The target is bacterial ribonuclease HII, an enzyme that cleaves RNA in RNA–DNA hybrids. The site is a largely nonpolar strand flanked by helices and loops that present charged, polar and hydrophobic side chains.

Target sequence: MPDFSLELGHSGLIVGVDEAGRGPWAGPVVAGAAILNAATLSESLAKGLDDSKKLKAPKREALLAVLEQSDAVLGLGIASAEEIDELNILQATLLAMERAVANLGVRPDFALIDGNRLPKNLPCPAEAIVKGDGRSLSIAAASIVAKVSRDRMMADLDRTYPGYGWSANAGYGTKAHQEGLKALGVTPQHRKSFAPIRKILSLEES

Starting minibinder, 72 residues: MPRKYKLTPHYALILMVFIARQIRRKGPSRRNRRAALRAGERVLDESDLSRRQKRELRRIFRPILREIFRRR

The predicted pose of the binder on its target:
Amino acid sequence: MPDFSLELGHSGLIVGVDEAGRGPWAGPVVAGAAILNAATLSESLAKGLDDSKKLKAPKREALLAVLEQSDAVLGLGIASAEEIDELNILQATLLAMERAVANLGVRPDFALIDGNRLPKNLPCPAEAIVKGDGRSLSIAAASIVAKVSRDRMMADLDRTYPGYGWSANAGYGTKAHQEGLKALGVTPQHRKSFAPIRKILSLEES
Amino acid sequence: MPRKYKLTPHYALILMVFIARQIRRKGPSRRNRRAALRAGERVLDESDLSRRQKRELRRIFRPILREIFRRR
Repeated sequence: MPDFSLELGHSGLIVGVDEAGRGPWAGPVVAGAAILNAATLSESLAKGLDDSKKLKAPKREALLAVLEQSDAVLGLGIASAEEIDELNILQATLLAMERAVANLGVRPDFALIDGNRLPKNLPCPAEAIVKGDGRSLSIAAASIVAKVSRDRMMADLDRTYPGYGWSANAGYGTKAHQEGLKALGVTPQHRKSFAPIRKILSLEES
Repeated sequence: MPRKYKLTPHYALILMVFIARQIRRKGPSRRNRRAALRAGERVLDESDLSRRQKRELRRIFRPILREIFRRR
């Protein structure tokens, strides 16, 4: 379960960073950033923080609401499907993380980054934390920010582009998404560089 | 200079509202509302949105900002 042991290894304002949406065939990749205050973090919030993938959506929404009412400092970063296609998914994810940190409104002193790669353009030293959302409370909070924000964006996109099931599948390549692609084709929100989408586009040309 | 965002107007609005809510958590003061407005302007300035798109986003954002900063 995540705790503060990694944060306590550093002085000052320690930011946790995590992303949501590397795997989907459509929509943005989104990063969250979170600075928590160990002295004021409620026990219920600390116990409730976990990998956002393990929680049901109402619980993730409730946790974000509690984070927003606490003295946590939160940031959000977005990289679009177009940016994913121009860069690649790894570099777009790192860019979203940079943007999340830049949007905190304060300068952190150290960053704990989920995964095994570091963004290049951070305002502070950083460490990559493999499976960090299960190890760091700050990364766990960042994962909630990223996941809830991305799910809201995908629900909004589903209203604009109905027929792909994005409000339920968040853009992942489910049967519903594949059926939507067969019936309606590729949209501007699809990641055209991803293999399943590229394959569809090549068949449409022939 | 920071790399400009390639944002849709929708993503820009989401980001502007998110930042405004973070500032609102410090209190509903006029100082904080002006700071939230300035933060929204920085999102627009750092984006590759057209002048028309930025004008539309300012029009949409102002009433949302007023609602975010409404005292309860």

All structures and binding outcomes described here are computed rather than measured. Each mutant is built on and compared with the reference, the best design so far, which is initially the starting minibinder.

## Mutant 1

The binder carrying arginine in place of Gln22 shows a large loss of predicted affinity. Gln22, in the binder's first helix, rests against target Leu74. The mutant cannot be placed reliably on the target, perhaps because the longer, charged side chain fits poorly there.

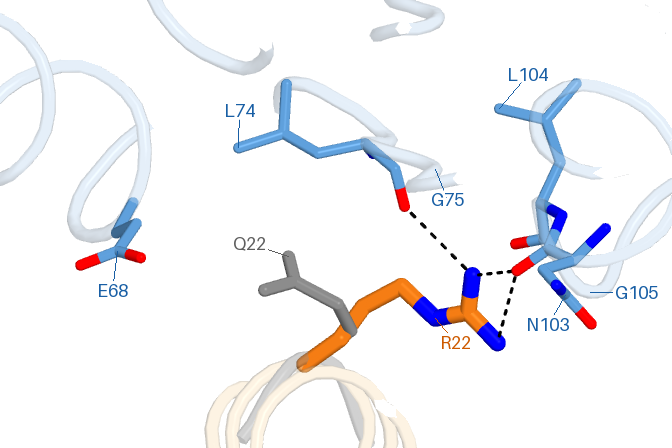
Arginine (orange) in place of Gln22 (gray), with target residues in blue, including Glu68 and Leu74. In every panel, a dashed line is a polar contact in that particular model; the description keeps to bonds found in a majority of the models.

## Mutant 2

Together, glutamine in place of both Tyr5 and Leu15 and valine in place of Phe18 are predicted to be severely detrimental to binding. In the reference, Tyr5 meets target Arg99 and Asn103, while Leu15 and Phe18 cover the target strand around Leu76. No dependable complex emerges, and the three effects cannot be separated.

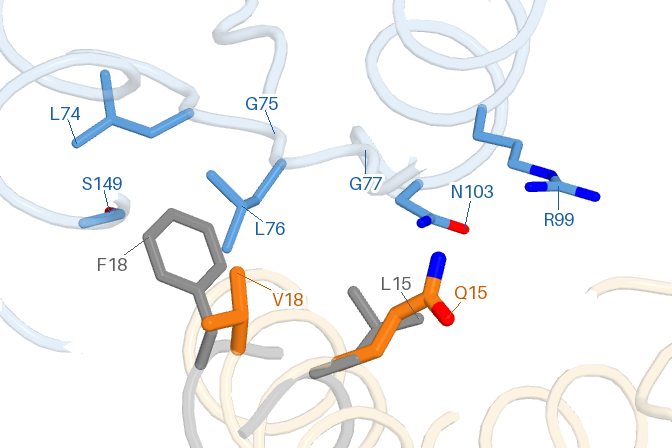
Valine in place of Phe18 and glutamine in place of Leu15, with target Leu74, Gly75 and Leu76.

## Mutant 3

The mutant with aspartate in place of Leu15 is modelled as a greatly compromised binder. Leu15 lies against target Leu76, whereas the mutant's binding mode is uncertain. Burying a carboxylate against this nonpolar side chain is probably costly.

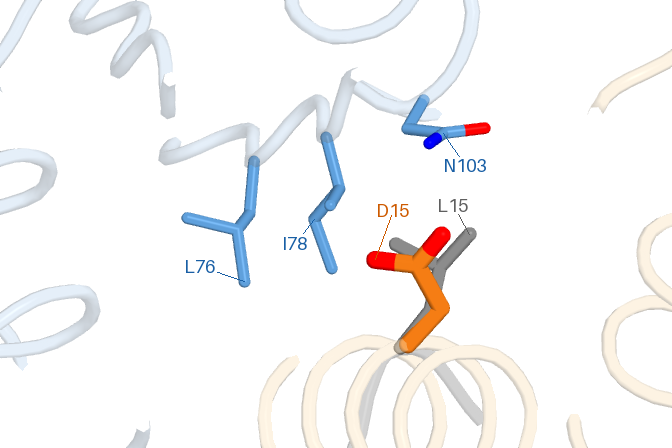
Aspartate in place of Leu15, with target Leu76, Ile78 and Asn103.

## Mutant 4

Relative to the reference, phenylalanine in place of Leu15 sharply lowers predicted affinity. No convincing arrangement is found. Because phenylalanine is also hydrophobic, size or shape probably matters beside target Leu76.

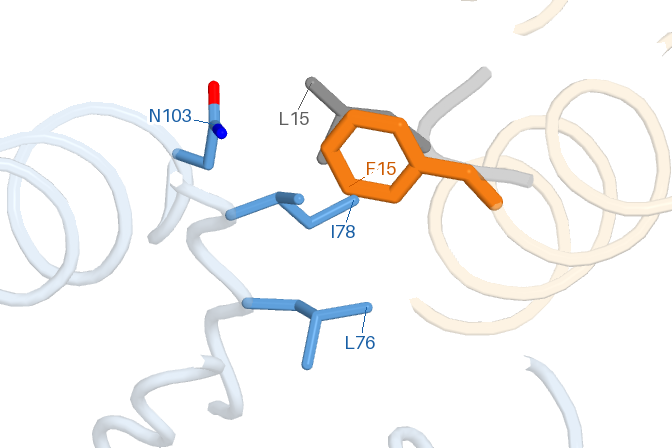
Phenylalanine in place of Leu15, with target Leu76, Ile78 and Asn103.

## Mutant 5

Glutamine in place of Lys4, methionine in place of Lys6 and threonine in place of Gln22 are jointly predicted to impair binding. Gln4 gains a backbone hydrogen bond to target Arg99, and Thr22 still meets target Leu74. Met6 keeps the backbone hydrogen bonds to target Ser80 and Glu83 but forfeits the salt bridge to Glu86, one possible contributor to the loss.

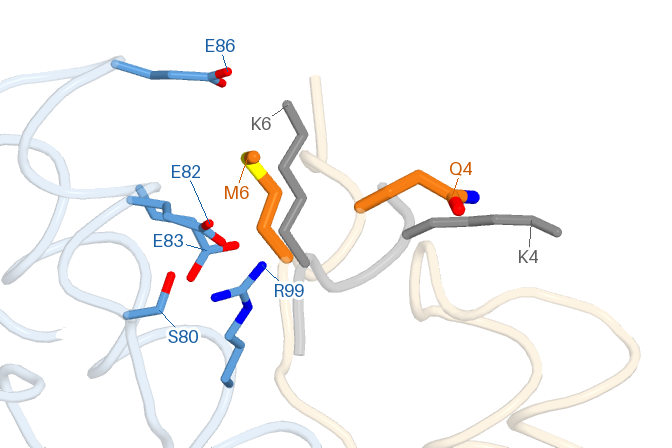
Methionine in place of Lys6 and glutamine in place of Lys4, with target Glu83, Glu86 and Arg99.

## Mutant 6

Leucine in place of Tyr5 gives a weaker binder in the model. This loop position still touches target Arg99, but leucine has no polar group to maintain the hydrogen bond to target Asn103.

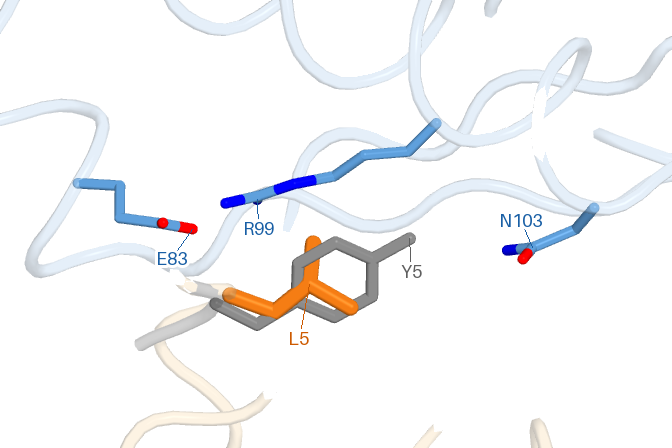
Leucine in place of Tyr5, with target Arg99 and Asn103.

## Mutant 7

The binder carrying glutamine in place of Tyr5 shows a gain in predicted affinity and becomes the reference. Like leucine, glutamine retains contact with target Arg99 and loses the bond to Asn103, so the contacts do not explain their opposite outcomes. A flexible polar side chain may suit these charged surroundings better.

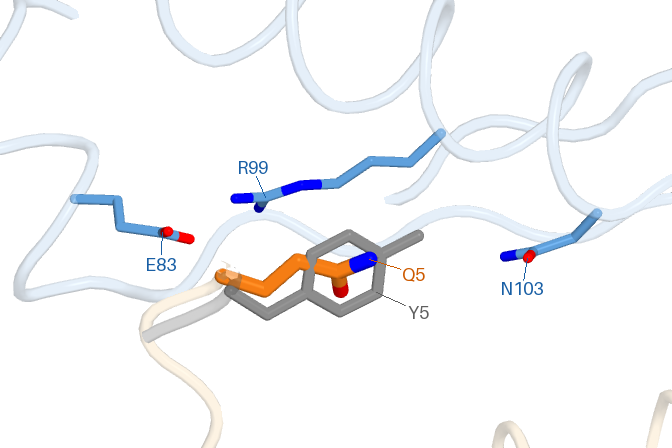
Glutamine in place of Tyr5, with target Arg99 and Asn103.

## Mutant 8

Applied to this binder, valine in place of Gln22 is predicted to be detrimental. Gln22 only grazes target Glu68 and Leu74 in the current reference, while valine settles against Leu74. That contact does not account for the loss, although valine's low helix propensity might.

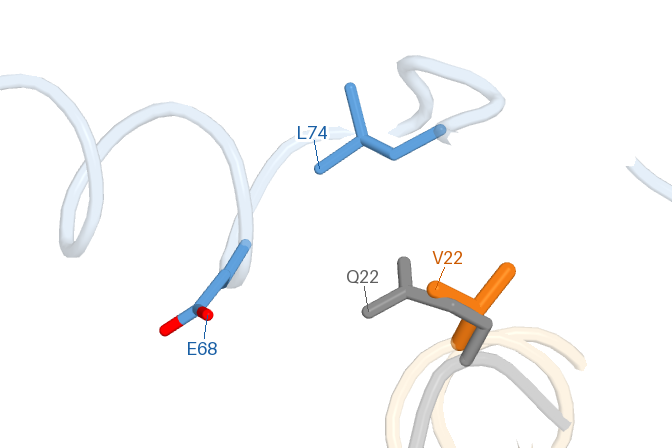
Valine in place of Gln22, with target Glu68 and Leu74.

## Mutant 9

With tyrosine in place of Lys4, phenylalanine in place of Tyr11 and methionine in place of Leu15, the mutant is modelled as a compromised binder. Tyr4 finds no stable partner, Phe11 lacks the hydroxyl that bonds to target Gln189, and Met15 adds target Gly77 to its contacts with Leu76 and Ile78. The binder also shifts on the target, further obscuring the cause.

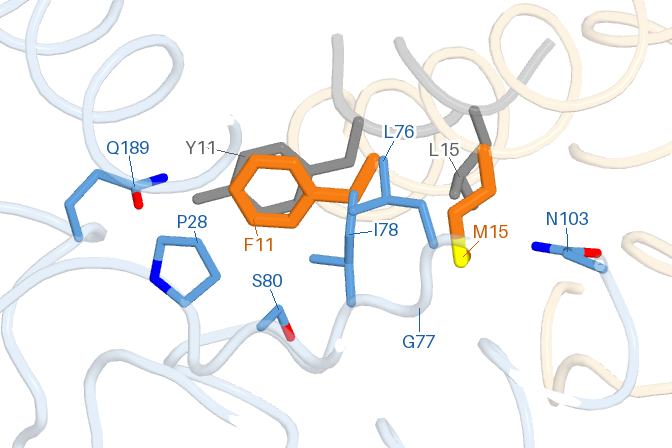
Phenylalanine in place of Tyr11 and methionine in place of Leu15, with target Leu76, Ile78 and Gln189.

## Mutant 10

Compared with the reference, isoleucine in place of Phe18 brings a large loss of computed affinity. The ring spans target Leu74, Gly75, Leu76 and Val145, and the mutant has no well-defined placement. A flat ring probably covers the surface over glycine better than a branched chain can.

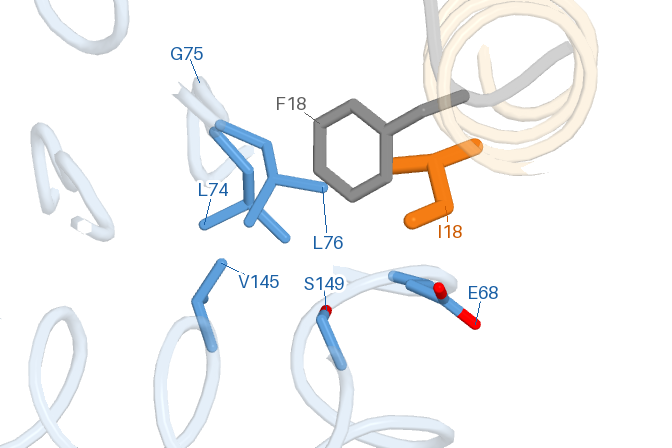
Isoleucine in place of Phe18, with target Leu74, Gly75, Leu76 and Val145.

## Mutant 11

Glutamate in place of Gln5, tryptophan in place of Lys6 and alanine in place of Phe18 are together predicted to be highly detrimental. The complex cannot be modelled with confidence. The replacements remove both the Phe18 ring and the Lys6 charge that pairs with target Glu82 and Glu86, and either loss could contribute.

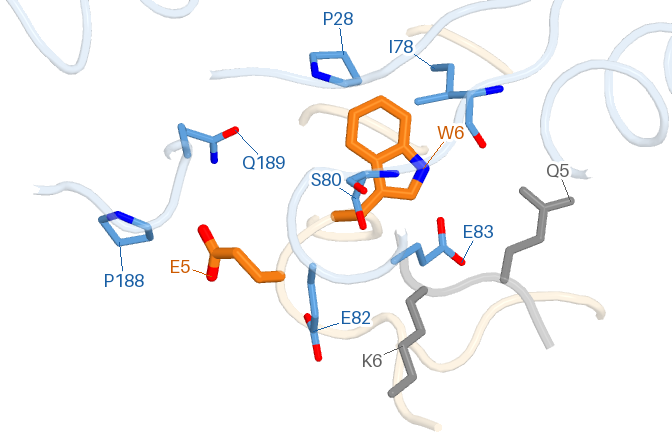
Tryptophan in place of Lys6 and glutamate in place of Gln5, superimposed on the reference pose, with target Ser80, Glu82 and Glu83.

## Mutant 12

The mutant with tyrosine in place of Ile14 is modelled as an improved binder and becomes the reference. Isoleucine touches only target Met153. Tyrosine also reaches target Leu76, Ser149 and Arg152, hydrogen bonding to the serine and arginine, so a ring with a polar tip appears to suit this mixed surface.

Elsewhere, binder Arg3 gains a salt bridge to target Glu86, and binder Tyr11 reaches target Met153. Less favorably, binder His10 leaves target Asp156, and binder Asp48 approaches the like-charged target Glu82.

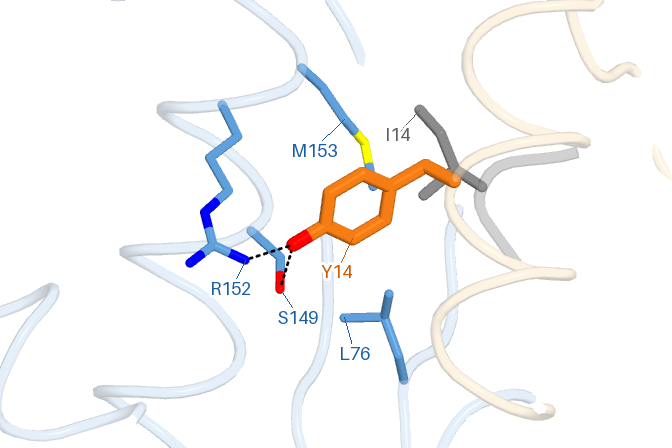
Tyrosine in place of Ile14, with target Leu76, Ser149, Arg152 and Met153.

## Mutant 13

The binder carrying phenylalanine in place of Tyr11, tyrosine in place of Leu15 and valine in place of Ile19 loses predicted affinity. Tyr15 adds hydrogen bonds to target Asn103 and the Leu76 backbone. However, Phe11 gives up target Ser80 and Gln189, and the shorter Val19 loses target Asn103. No single replacement can be blamed, though mutant 4 also argues against a ring at position 15.

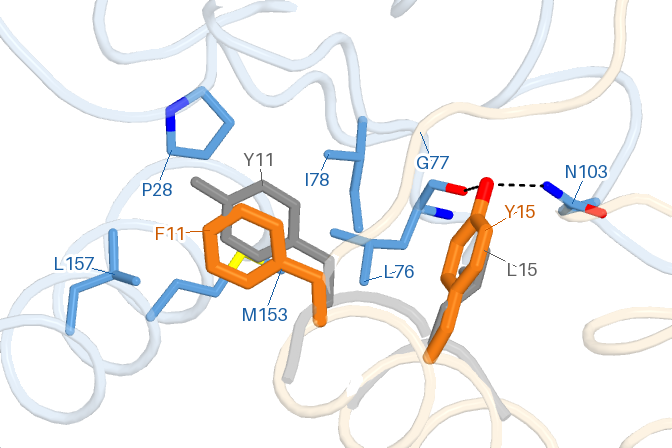
Phenylalanine in place of Tyr11 and tyrosine in place of Leu15, with target Leu76, Ile78 and Asn103.

## Mutant 14

Leucine in place of Ile19, lysine in place of Arg25 and glutamate in place of Ile60 are jointly predicted to benefit binding, and all three enter the reference. Leu19 retains contact with target Asn103. Lys25 hydrogen bonds to the target backbone at Leu67, Ser70 and Ala72, lacking arginine's bond to Glu68. Position 60, in the third helix, makes no lasting target contact before or after.

New hydrogen bonds link binder Gln5 to the target Ile78 backbone and binder Gln22 to target Glu68. These may contribute, but the gain belongs to the combination.

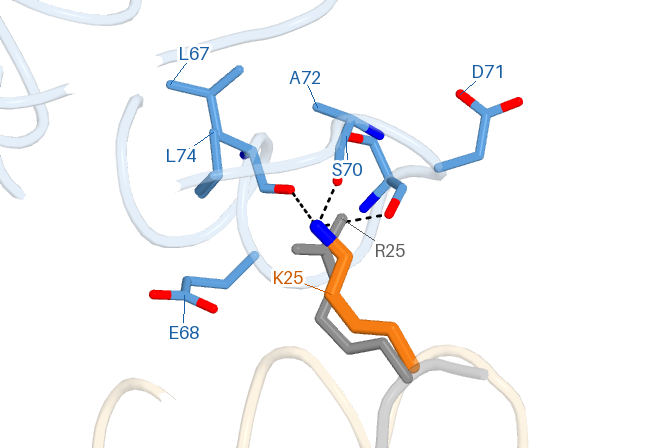
Lysine in place of Arg25, with target Leu67, Glu68, Ser70 and Ala72.

## Mutant 15

Methionine in place of Lys25 yields a poorer binder in the model. It lies against target Glu68 and Gln69 but cannot donate lysine's hydrogen bonds, and the new bonds from binder Gln5 and Gln22 also disappear. The backbone carbonyls at the end of this target helix probably favor a positively charged donor.

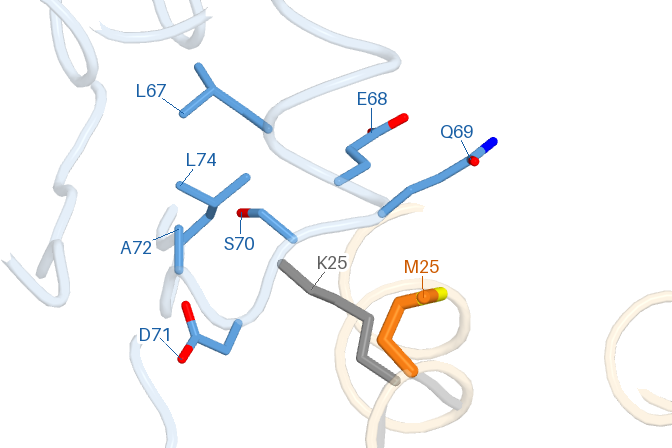
Methionine in place of Lys25, with target Leu67, Glu68, Gln69 and Ser70.

## Mutant 16

The binder carrying isoleucine in place of Leu19 shows essentially no change in predicted affinity, and leucine is kept. Both isomers touch target Asn103, although binder Tyr11 loses contact with target Ser80. This reversion suggests that the gain in mutant 14 comes from Lys25, Glu60 or both.

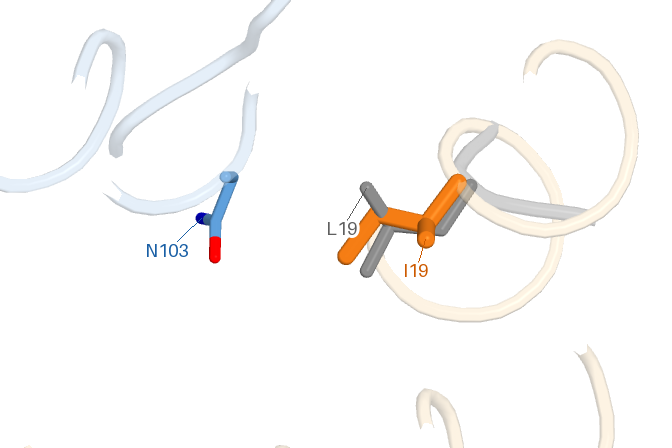
Isoleucine in place of Leu19, with target Asn103.

## Mutant 17

Threonine in place of Tyr11 is predicted to be roughly neutral for binding, and tyrosine stays. Threonine touches only target Met153, giving up Pro28, Ile78, Ser80, Leu157 and the hydrogen bond to Gln189. The contacts do not explain this tolerance.

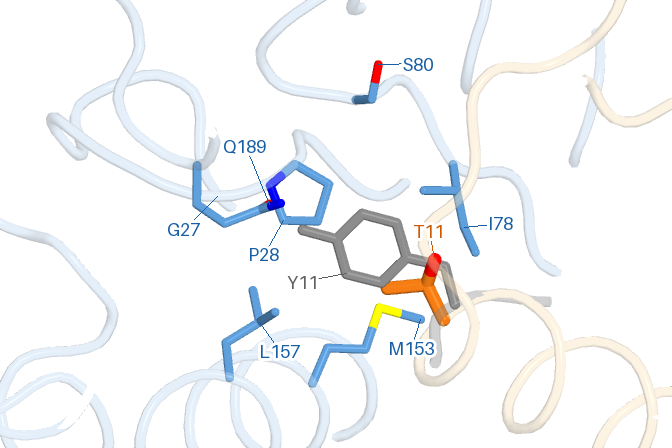
Threonine in place of Tyr11, with target Pro28, Ile78, Met153 and Gln189.

## Final design and target preferences

Mutant 14 is the best design overall, with far better predicted binding than the starting minibinder. It carries Gln5, Tyr14, Leu19, Lys25 and Glu60.

Final sequence: MPRKQKLTPHYALYLMVFLARQIRKKGPSRRNRRAALRAGERVLDESDLSRRQKRELRREFRPILREIFRRR

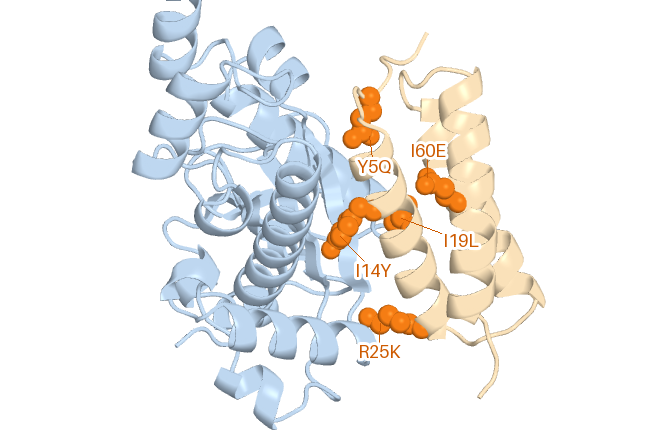
The final complex, with the target pale blue, the binder pale orange and side chains that differ from the start as orange spheres.

The predictions favor a binder helix that covers the target's nonpolar strand with phenylalanine at position 18 and leucine at 15, while tyrosine at 14 bonds to target Ser149 and Arg152. Around this core they favor glutamine at 5 and 22, a positive hydrogen-bond donor at 25 and, less certainly, lysine at 6 beside the target's glutamates. Position 19 accepts leucine or isoleucine, and position 11 tyrosine or threonine. They disfavor aspartate or an aromatic ring at 15, removal of the ring at 18, arginine or valine at 22, leucine at 5 and methionine at 25.